The target was a MarR family transcriptional regulator from Pseudomonas.

Target sequence: MEAFFFGYQAFTAKADEMLERRGLSRVHQRIVFFIGRYPDLSVKELLDRLGVSKQALNMPLRQLTEMGLVQGVASPTDKRKRLLCLTPDGTSLEESLRREQVKLLQKAFAQAGEAAVDGWMAVNRALGDSRQA

Starting antibody Fv, with heavy (HC) and light (LC) chains each numbered sequentially: VH: EVQLQESGPSLVKPSQTLSLTCSVTGDSSNTKFWSWIRKFPGNKLEYMGYIYNNEGTYYHPSLKSRISITRDTSKNQYYLQLNSVTTEDTATYYCASALLEVWGAGTTVTVSS VL: DIVLTQSPATLSVTPGDSVSLSCRASQSIDEKLHWYQQKSHESPRLLIKYADDLESGIPSRFSGSGSGTDFTLSINSVETEDFGMYFCQQAFTSPYTFGGGTKLEIK

In silico complex, binder last:
Amino acid sequence: MEAFFFGYQAFTAKADEMLERRGLSRVHQRIVFFIGRYPDLSVKELLDRLGVSKQALNMPLRQLTEMGLVQGVASPTDKRKRLLCLTPDGTSLEESLRREQVKLLQKAFAQAGEAAVDGWMAVNRALGDSRQA
Amino acid sequence: EVQLQESGPSLVKPSQTLSLTCSVTGDSSNTKFWSWIRKFPGNKLEYMGYIYNNEGTYYHPSLKSRISITRDTSKNQYYLQLNSVTTEDTATYYCASALLEVWGAGTTVTVSS
Amino acid sequence: DIVLTQSPATLSVTPGDSVSLSCRASQSIDEKLHWYQQKSHESPRLLIKYADDLESGIPSRFSGSGSGTDFTLSINSVETEDFGMYFCQQAFTSPYTFGGGTKLEIK
Repeated sequence: MEAFFFGYQAFTAKADEMLERRGLSRVHQRIVFFIGRYPDLSVKELLDRLGVSKQALNMPLRQLTEMGLVQGVASPTDKRKRLLCLTPDGTSLEESLRREQVKLLQKAFAQAGEAAVDGWMAVNRALGDSRQA
Repeated sequence: EVQLQESGPSLVKPSQTLSLTCSVTGDSSNTKFWSWIRKFPGNKLEYMGYIYNNEGTYYHPSLKSRISITRDTSKNQYYLQLNSVTTEDTATYYCASALLEVWGAGTTVTVSS
Repeated sequence: DIVLTQSPATLSVTPGDSVSLSCRASQSIDEKLHWYQQKSHESPRLLIKYADDLESGIPSRFSGSGSGTDFTLSINSVETEDFGMYFCQQAFTSPYTFGGGTKLEIK
């Protein structure tokens, strides 16, 4: 239990600092991650993936849009439908946050070895499955 | 891998419109933004703007009144139009991918009488 | 606009020397600084993203450091193929801006 707690703190520490300097939080990181990974999502599709209410999403999404990190574009198949994508600024933010977390993991993986990485993946996969309703 | 090639006139008269084409070949499936950059004599680089695949655009504020970036999806081409040029627009023009990872070869445009 | 000031403007060296190129931003840009190389008659080539991430295929003699306002590109043991122009670029906010460049030339 203690190792999981301190591992999580280490994993999030640098990204939290980077977000805080811009007045952002982990909810903003999750939003830009999903929009970056799944470009051209509607707001409804984003809500479904995040598993949050529309009310909980509205302010963070507005903040990202006003900062020029996220933009809405017309759907090529239905011009009344707005799809979300990152701007280049938003892409740079998402990439820089993710690269810091990847760098931490790569260092830990090299220190721990391949068998430990396989075990870590198996445990995290099992934990992820247990959250499924 | 994506490749970019600029084409267009090498000489344009003042007050005319500069029109350039960026032709994109290779695998562009992971690239969402196409940018135009220019390099002035004396090695000064200026980011001019981008187009997102589905018509979202951004233009440098100093150019916003006379720049247009457009695309033709059927030809996999992107276009730069710069109106009312002056000798100060003489530069080498580049197109580039996404976060400027891949650049075209560049095309030199001289604005002169 | 965020102004990037590169120094020195010209750096004359002998192959085998180690060098450092400076880029200073007019305001904090966190780590959102990229480095490019442009040799004569070539297009710019991305060397380093996010201040210190070496691009795939770029020789390990290149490295970057810095955050905030002060950034450095280092070349350990310059090779003849390294001569040319070096530009920094901020990717913190649009419009993206470039430094004035440092010319690395043979002594």

All structures and binding outcomes here were predicted computationally, not measured.

The first variant combined LC S94G and Y96F. Both original side chains hydrogen-bonded to target D89, and the tyrosine also lay against target P88. Predicted binding was reduced, so the starting design remained the incumbent. Glycine kept a backbone hydrogen bond and phenylalanine touched both target residues, but removing both hydroxyls probably left the aspartate short of polar partners.

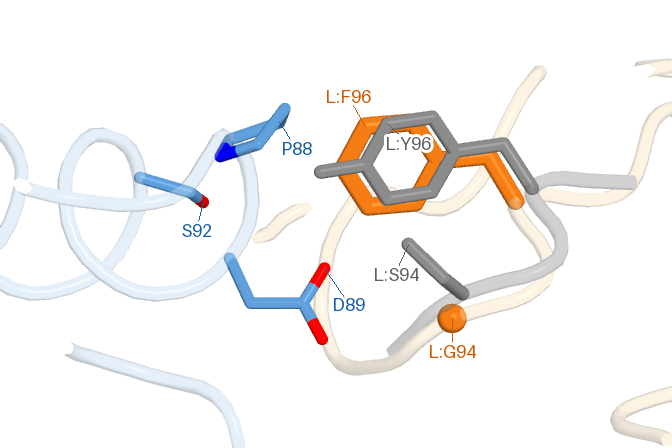
LC S94G and Y96F beside target P88, D89 and S92, with old side chains gray, new ones orange and target residues blue. These views use one predicted model apiece and draw its polar contacts as dashes; the discussion ignores those that don't recur across predictions.

Next came LC Y50M and Y96R. LC Y50 had spanned target S92, E95, S96 and R99, while LC Y96 had engaged target P88 and D89. Predicted affinity was far lower. The antibody could not be placed reliably, perhaps because two anchors, each combining a ring with hydrogen bonds, vanished together.

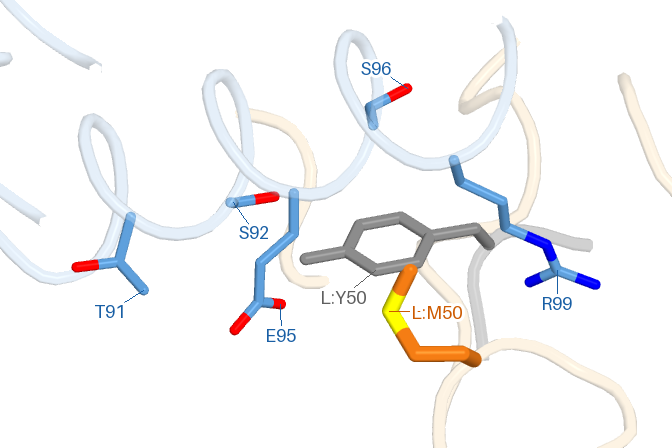
LC Y50M with target T91, S92, E95, S96 and R99.

The third variant carried LC K32N, D53E and A91L. The lysine had hydrogen-bonded to target S96 but sat near positively charged R22; the aspartate had paired with target R99, and the alanine had grazed target S92. Predicted binding improved, and this became the incumbent. Asparagine and glutamate preserved the bonds to target S96 and R99, while leucine's backbone bonded to target S92. Relief of charge repulsion may have helped, though no substitution was tested alone.

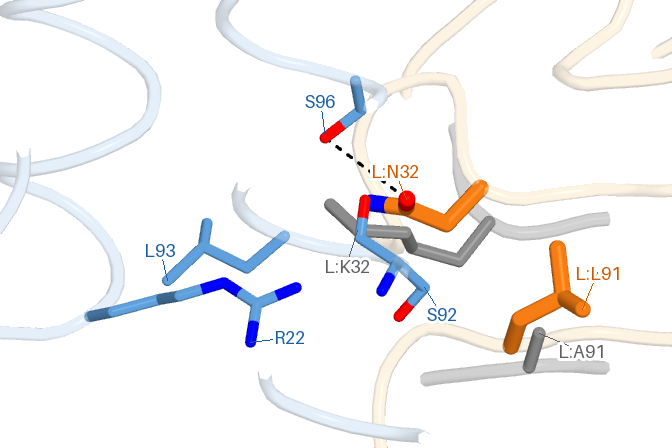
LC K32N and A91L with target R22, S92, L93 and S96.

LC Y50L, E53D and F92P then altered the tyrosine lying along the target helix, the salt bridge to target R99 and a phenylalanine resting against target R22. The combination was computed to be highly unfavorable. No dependable pose emerged; losing the tyrosine's ring and hydroxyl, or constraining the loop with proline, could have been responsible.

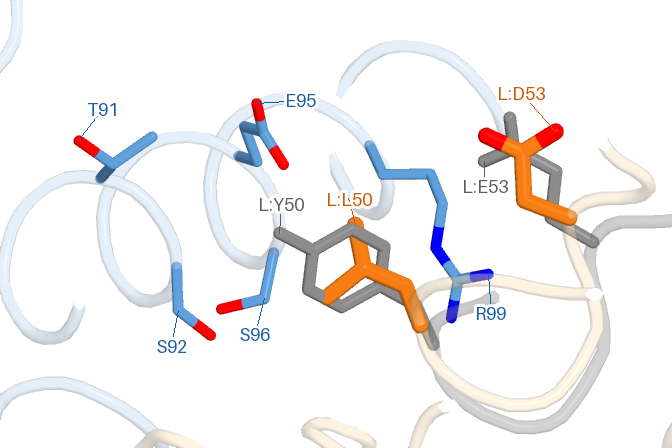
LC Y50L and E53D with target T91, S92, E95, S96 and R99.

Another variant joined HC E55R and L99I to LC D52E. The original residues had, respectively, bonded to the backbone of target A74, nestled against target P88, T91 and S92, and bridged target R99 and K103. Predicted binding was much weaker. Arginine lay against target V73 and P76, isoleucine reached only target T91, and glutamate kept both bridges but approached negatively charged target E100. Hydrogen bonds to target D89 were also lost, suggesting a broadly disturbed fit.

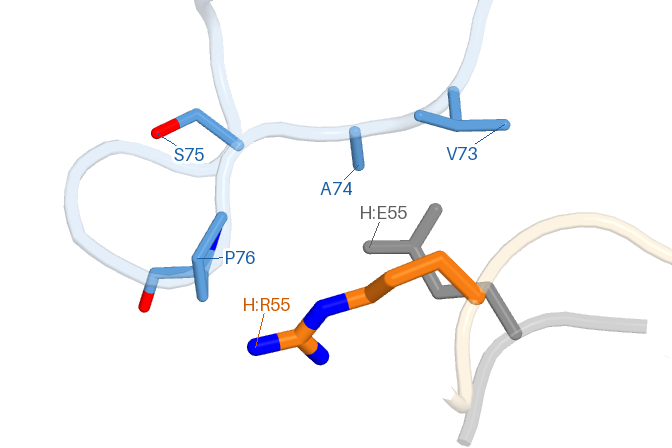
HC E55R near target V73, A74, S75 and P76, with the old binder overlaid on the new pose.

LC L91V and Y96F changed the leucine whose backbone bonded to target S92 and the tyrosine that bonded to target P88 and D89. Predicted binding was essentially unchanged, and the incumbent stayed. Valine kept the backbone bond, while phenylalanine retained contact without hydrogen bonds. The tyrosine's hydroxyl thus seemed dispensable here, possibly because LC S94 still served target D89.

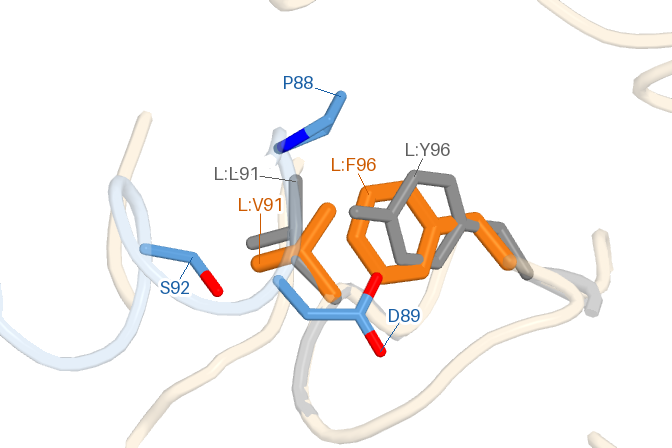
LC L91V and Y96F with target P88, D89 and S92.

The seventh variant introduced HC F33T with LC F92D and T93N. The HC phenylalanine had covered target L86, T87 and P88, the LC phenylalanine had met target R22, and the threonine had brushed target D89. Predicted affinity was higher, and all three were carried forward. LC D92 formed salt bridges with target R21 and R22, while the other new residues made only marginal contact. Matching the arginine pair with an acid was the likeliest benefit, although it was not isolated.

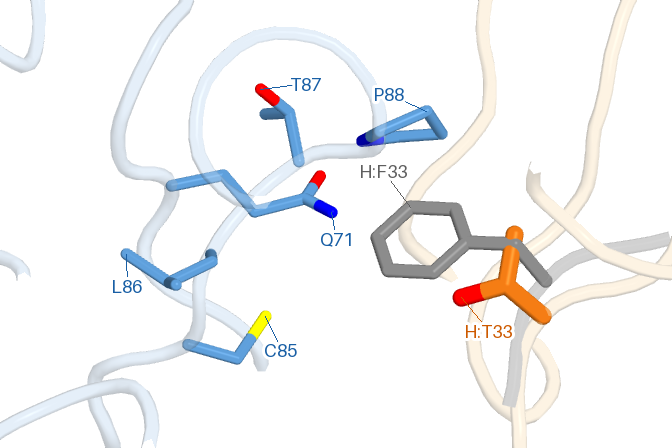
HC F33T with target Q71, C85, L86, T87 and P88.

HC N54R was then combined with LC E31I and S94R. The asparagine had lacked a steady partner, the glutamate had sat against like-charged target E100, and the serine had bonded to target D89. This set was computed to be unfavorable. HC R54 reached target P76, LC I31 met target S96 and E100, and LC R94 paired with target D89. Losses elsewhere may have outweighed these contacts: HC Y52 lost its bond to target D40, and HC E55 released target A74 and R82.

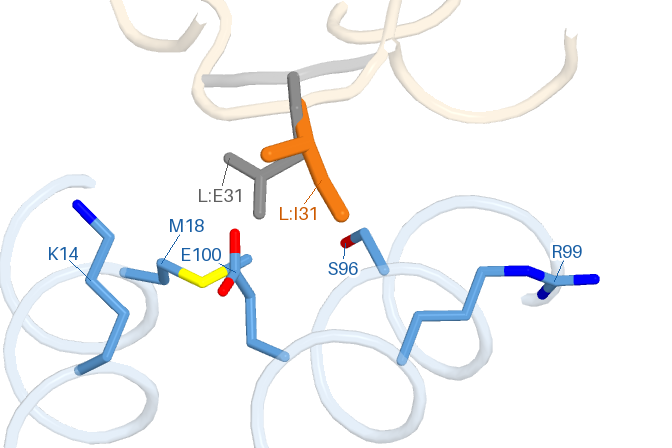
LC E31I with target K14, M18, S96, R99 and E100.

HC T33N and L99K replaced a threonine skimming target P88 and a leucine seated against target P88 and T91. Predicted binding was sharply reduced. Asparagine scarcely reached target L86, and lysine traded the leucine's contacts for a salt bridge to target E95. That charge pair was probably a poor replacement for nonpolar packing.

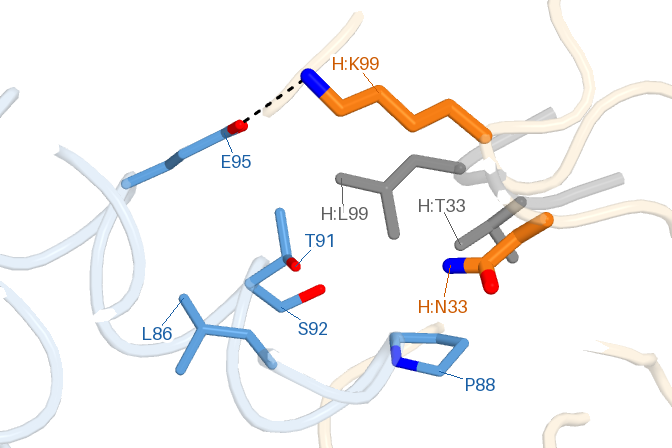
HC T33N and L99K with target L86, P88, T91, S92 and E95.

LC N32E and N93T changed two lightly engaged residues, the first near target R21, R22, S92 and S96, the second near target D89. The variant had far lower predicted affinity. Its binding geometry was uncertain, and the sparse original contacts did not explain so large an effect.

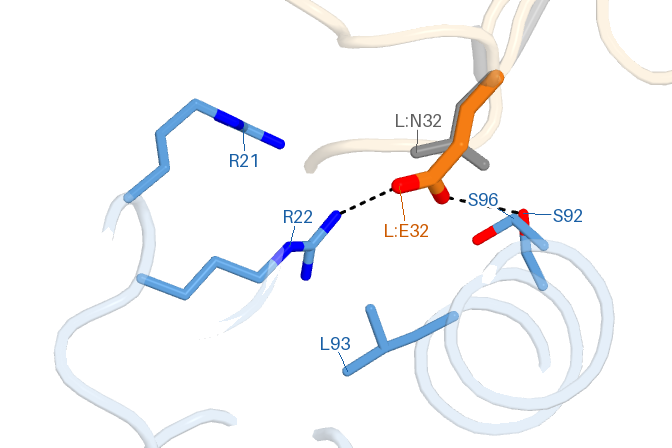
LC N32E with target R21, R22, S92, L93 and S96.

LC S28R, L91I and D92N followed. The serine and leucine had made backbone hydrogen bonds with target R21 and S92, respectively, and the aspartate had bridged target R21 and R22. Predicted binding was weaker. Isoleucine preserved the leucine's contacts, but asparagine offered only a hydrogen bond to target R22, and the new arginine pressed against target R21. Both charge changes plausibly worked against this basic patch.

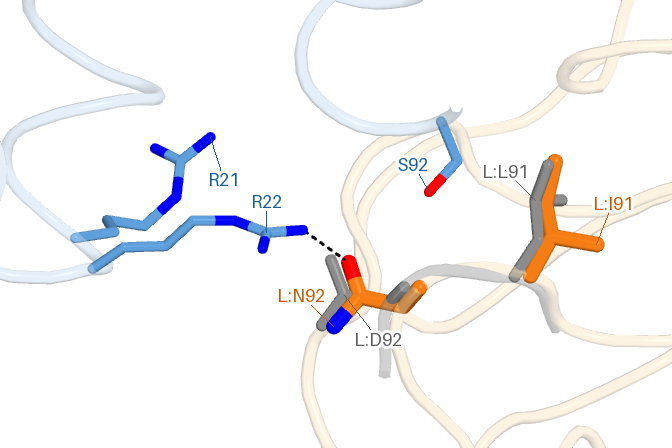
LC L91I and D92N with target R21, R22 and S92.

The next variant paired HC G56N with LC E31I. The glycine had only skirted target Q71 and V73, while the glutamate still faced target E100. Predicted binding was stronger, making this the incumbent. Asparagine hydrogen-bonded to target Q71 and the G72 backbone, and isoleucine settled against target S96, R99 and E100. New bonds and reduced repulsion apparently outweighed the loss of two links, the LC Y50 hydrogen bond to target E95 and the LC D52 bridge to target R99. Since LC E31I had also appeared in a rejected variant, its own contribution remained uncertain.

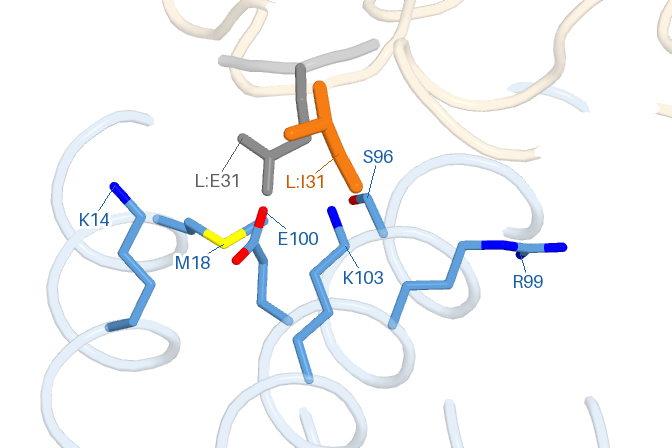
LC E31I with target K14, M18, S96, R99, E100 and K103.

LC I31E, N32E and E53D replaced that isoleucine, the asparagine loosely adjoining target R22, S92 and S96, and the glutamate paired with target R99. Together they were computed to be strongly unfavorable. No trustworthy complex was obtained. LC N32E had now accompanied two such results, hinting that this position tolerated an acid poorly.

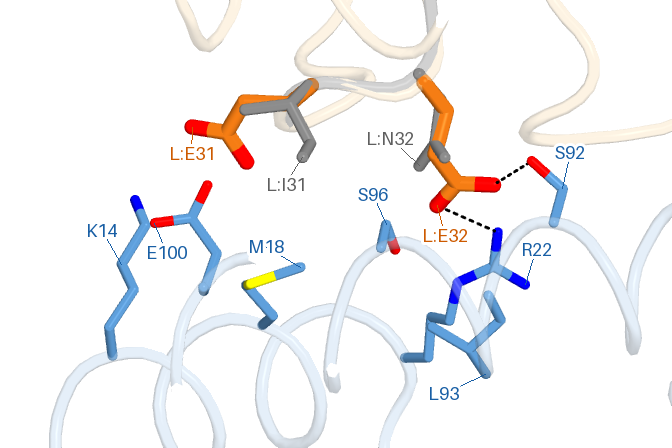
LC I31E and N32E with target K14, M18, R22, S92, L93, S96 and E100.

HC Y52V and LC Y50D exchanged two tyrosines, one resting on target Q71, V73 and C85, the other on target S92, E95 and R99. Predicted binding was greatly reduced. The pose could not be established, plausibly because the smaller residues left both surfaces uncovered and put an acid near target E95.

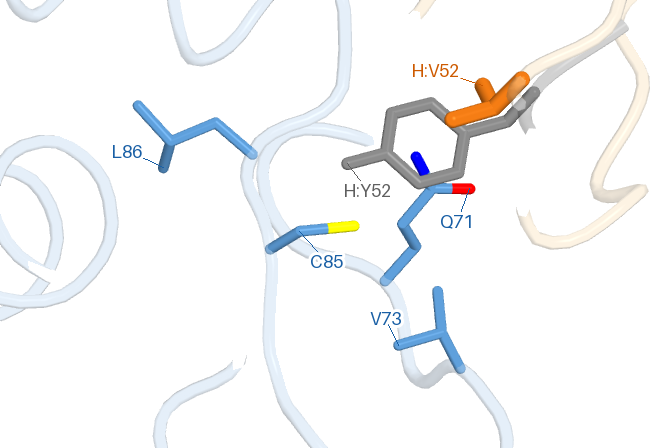
HC Y52V with target Q71, V73, C85 and L86, the variant overlaid on the earlier design's pose.

The best design was the twelfth variant, with far higher predicted affinity than the start. It carried HC F33T and G56N, plus LC E31I, K32N, D53E, A91L, F92D and T93N.

Final sequences: VH: EVQLQESGPSLVKPSQTLSLTCSVTGDSSNTKTWSWIRKFPGNKLEYMGYIYNNENTYYHPSLKSRISITRDTSKNQYYLQLNSVTTEDTATYYCASALLEVWGAGTTVTVSS VL: DIVLTQSPATLSVTPGDSVSLSCRASQSIDINLHWYQQKSHESPRLLIKYADELESGIPSRFSGSGSGTDFTLSINSVETEDFGMYFCQQLDNSPYTFGGGTKLEIK

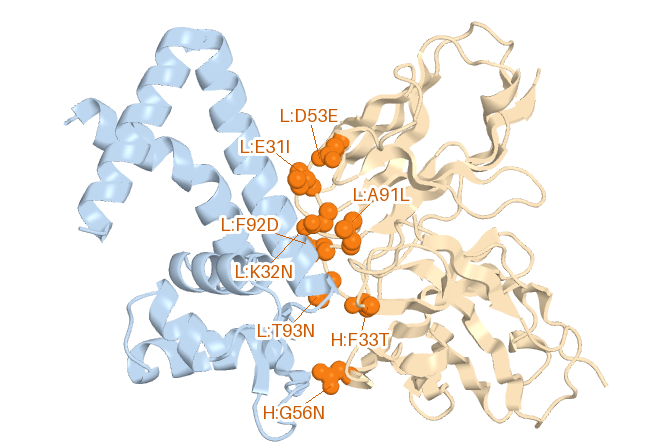
The final complex, with the target pale blue, the binder pale orange and side chains differing from the start as orange spheres.

Although substitutions were always tested in groups, the predictions favored a recognizable pattern. Acids faced the target's basic patches: LC D30 and D92 at target R21 and R22, and LC D52 and E53 at target K103 and R99. Tyrosines at LC 50 and HC 52 covered the target's helix and strands, while HC Y50, HC L99 and an aromatic ring at LC 96 surrounded target P88. Small polar side chains supplied hydrogen bonds, LC S94 to target D89 and HC N56 to target Q71 and G72, and uncharged residues suited LC 31 and 32. The predictions disfavored combinations that replaced LC Y50, HC Y52 or HC L99, stripped both hydroxyls from around target D89, placed glutamate at LC 32, or brought positive charge toward target R21 and R22.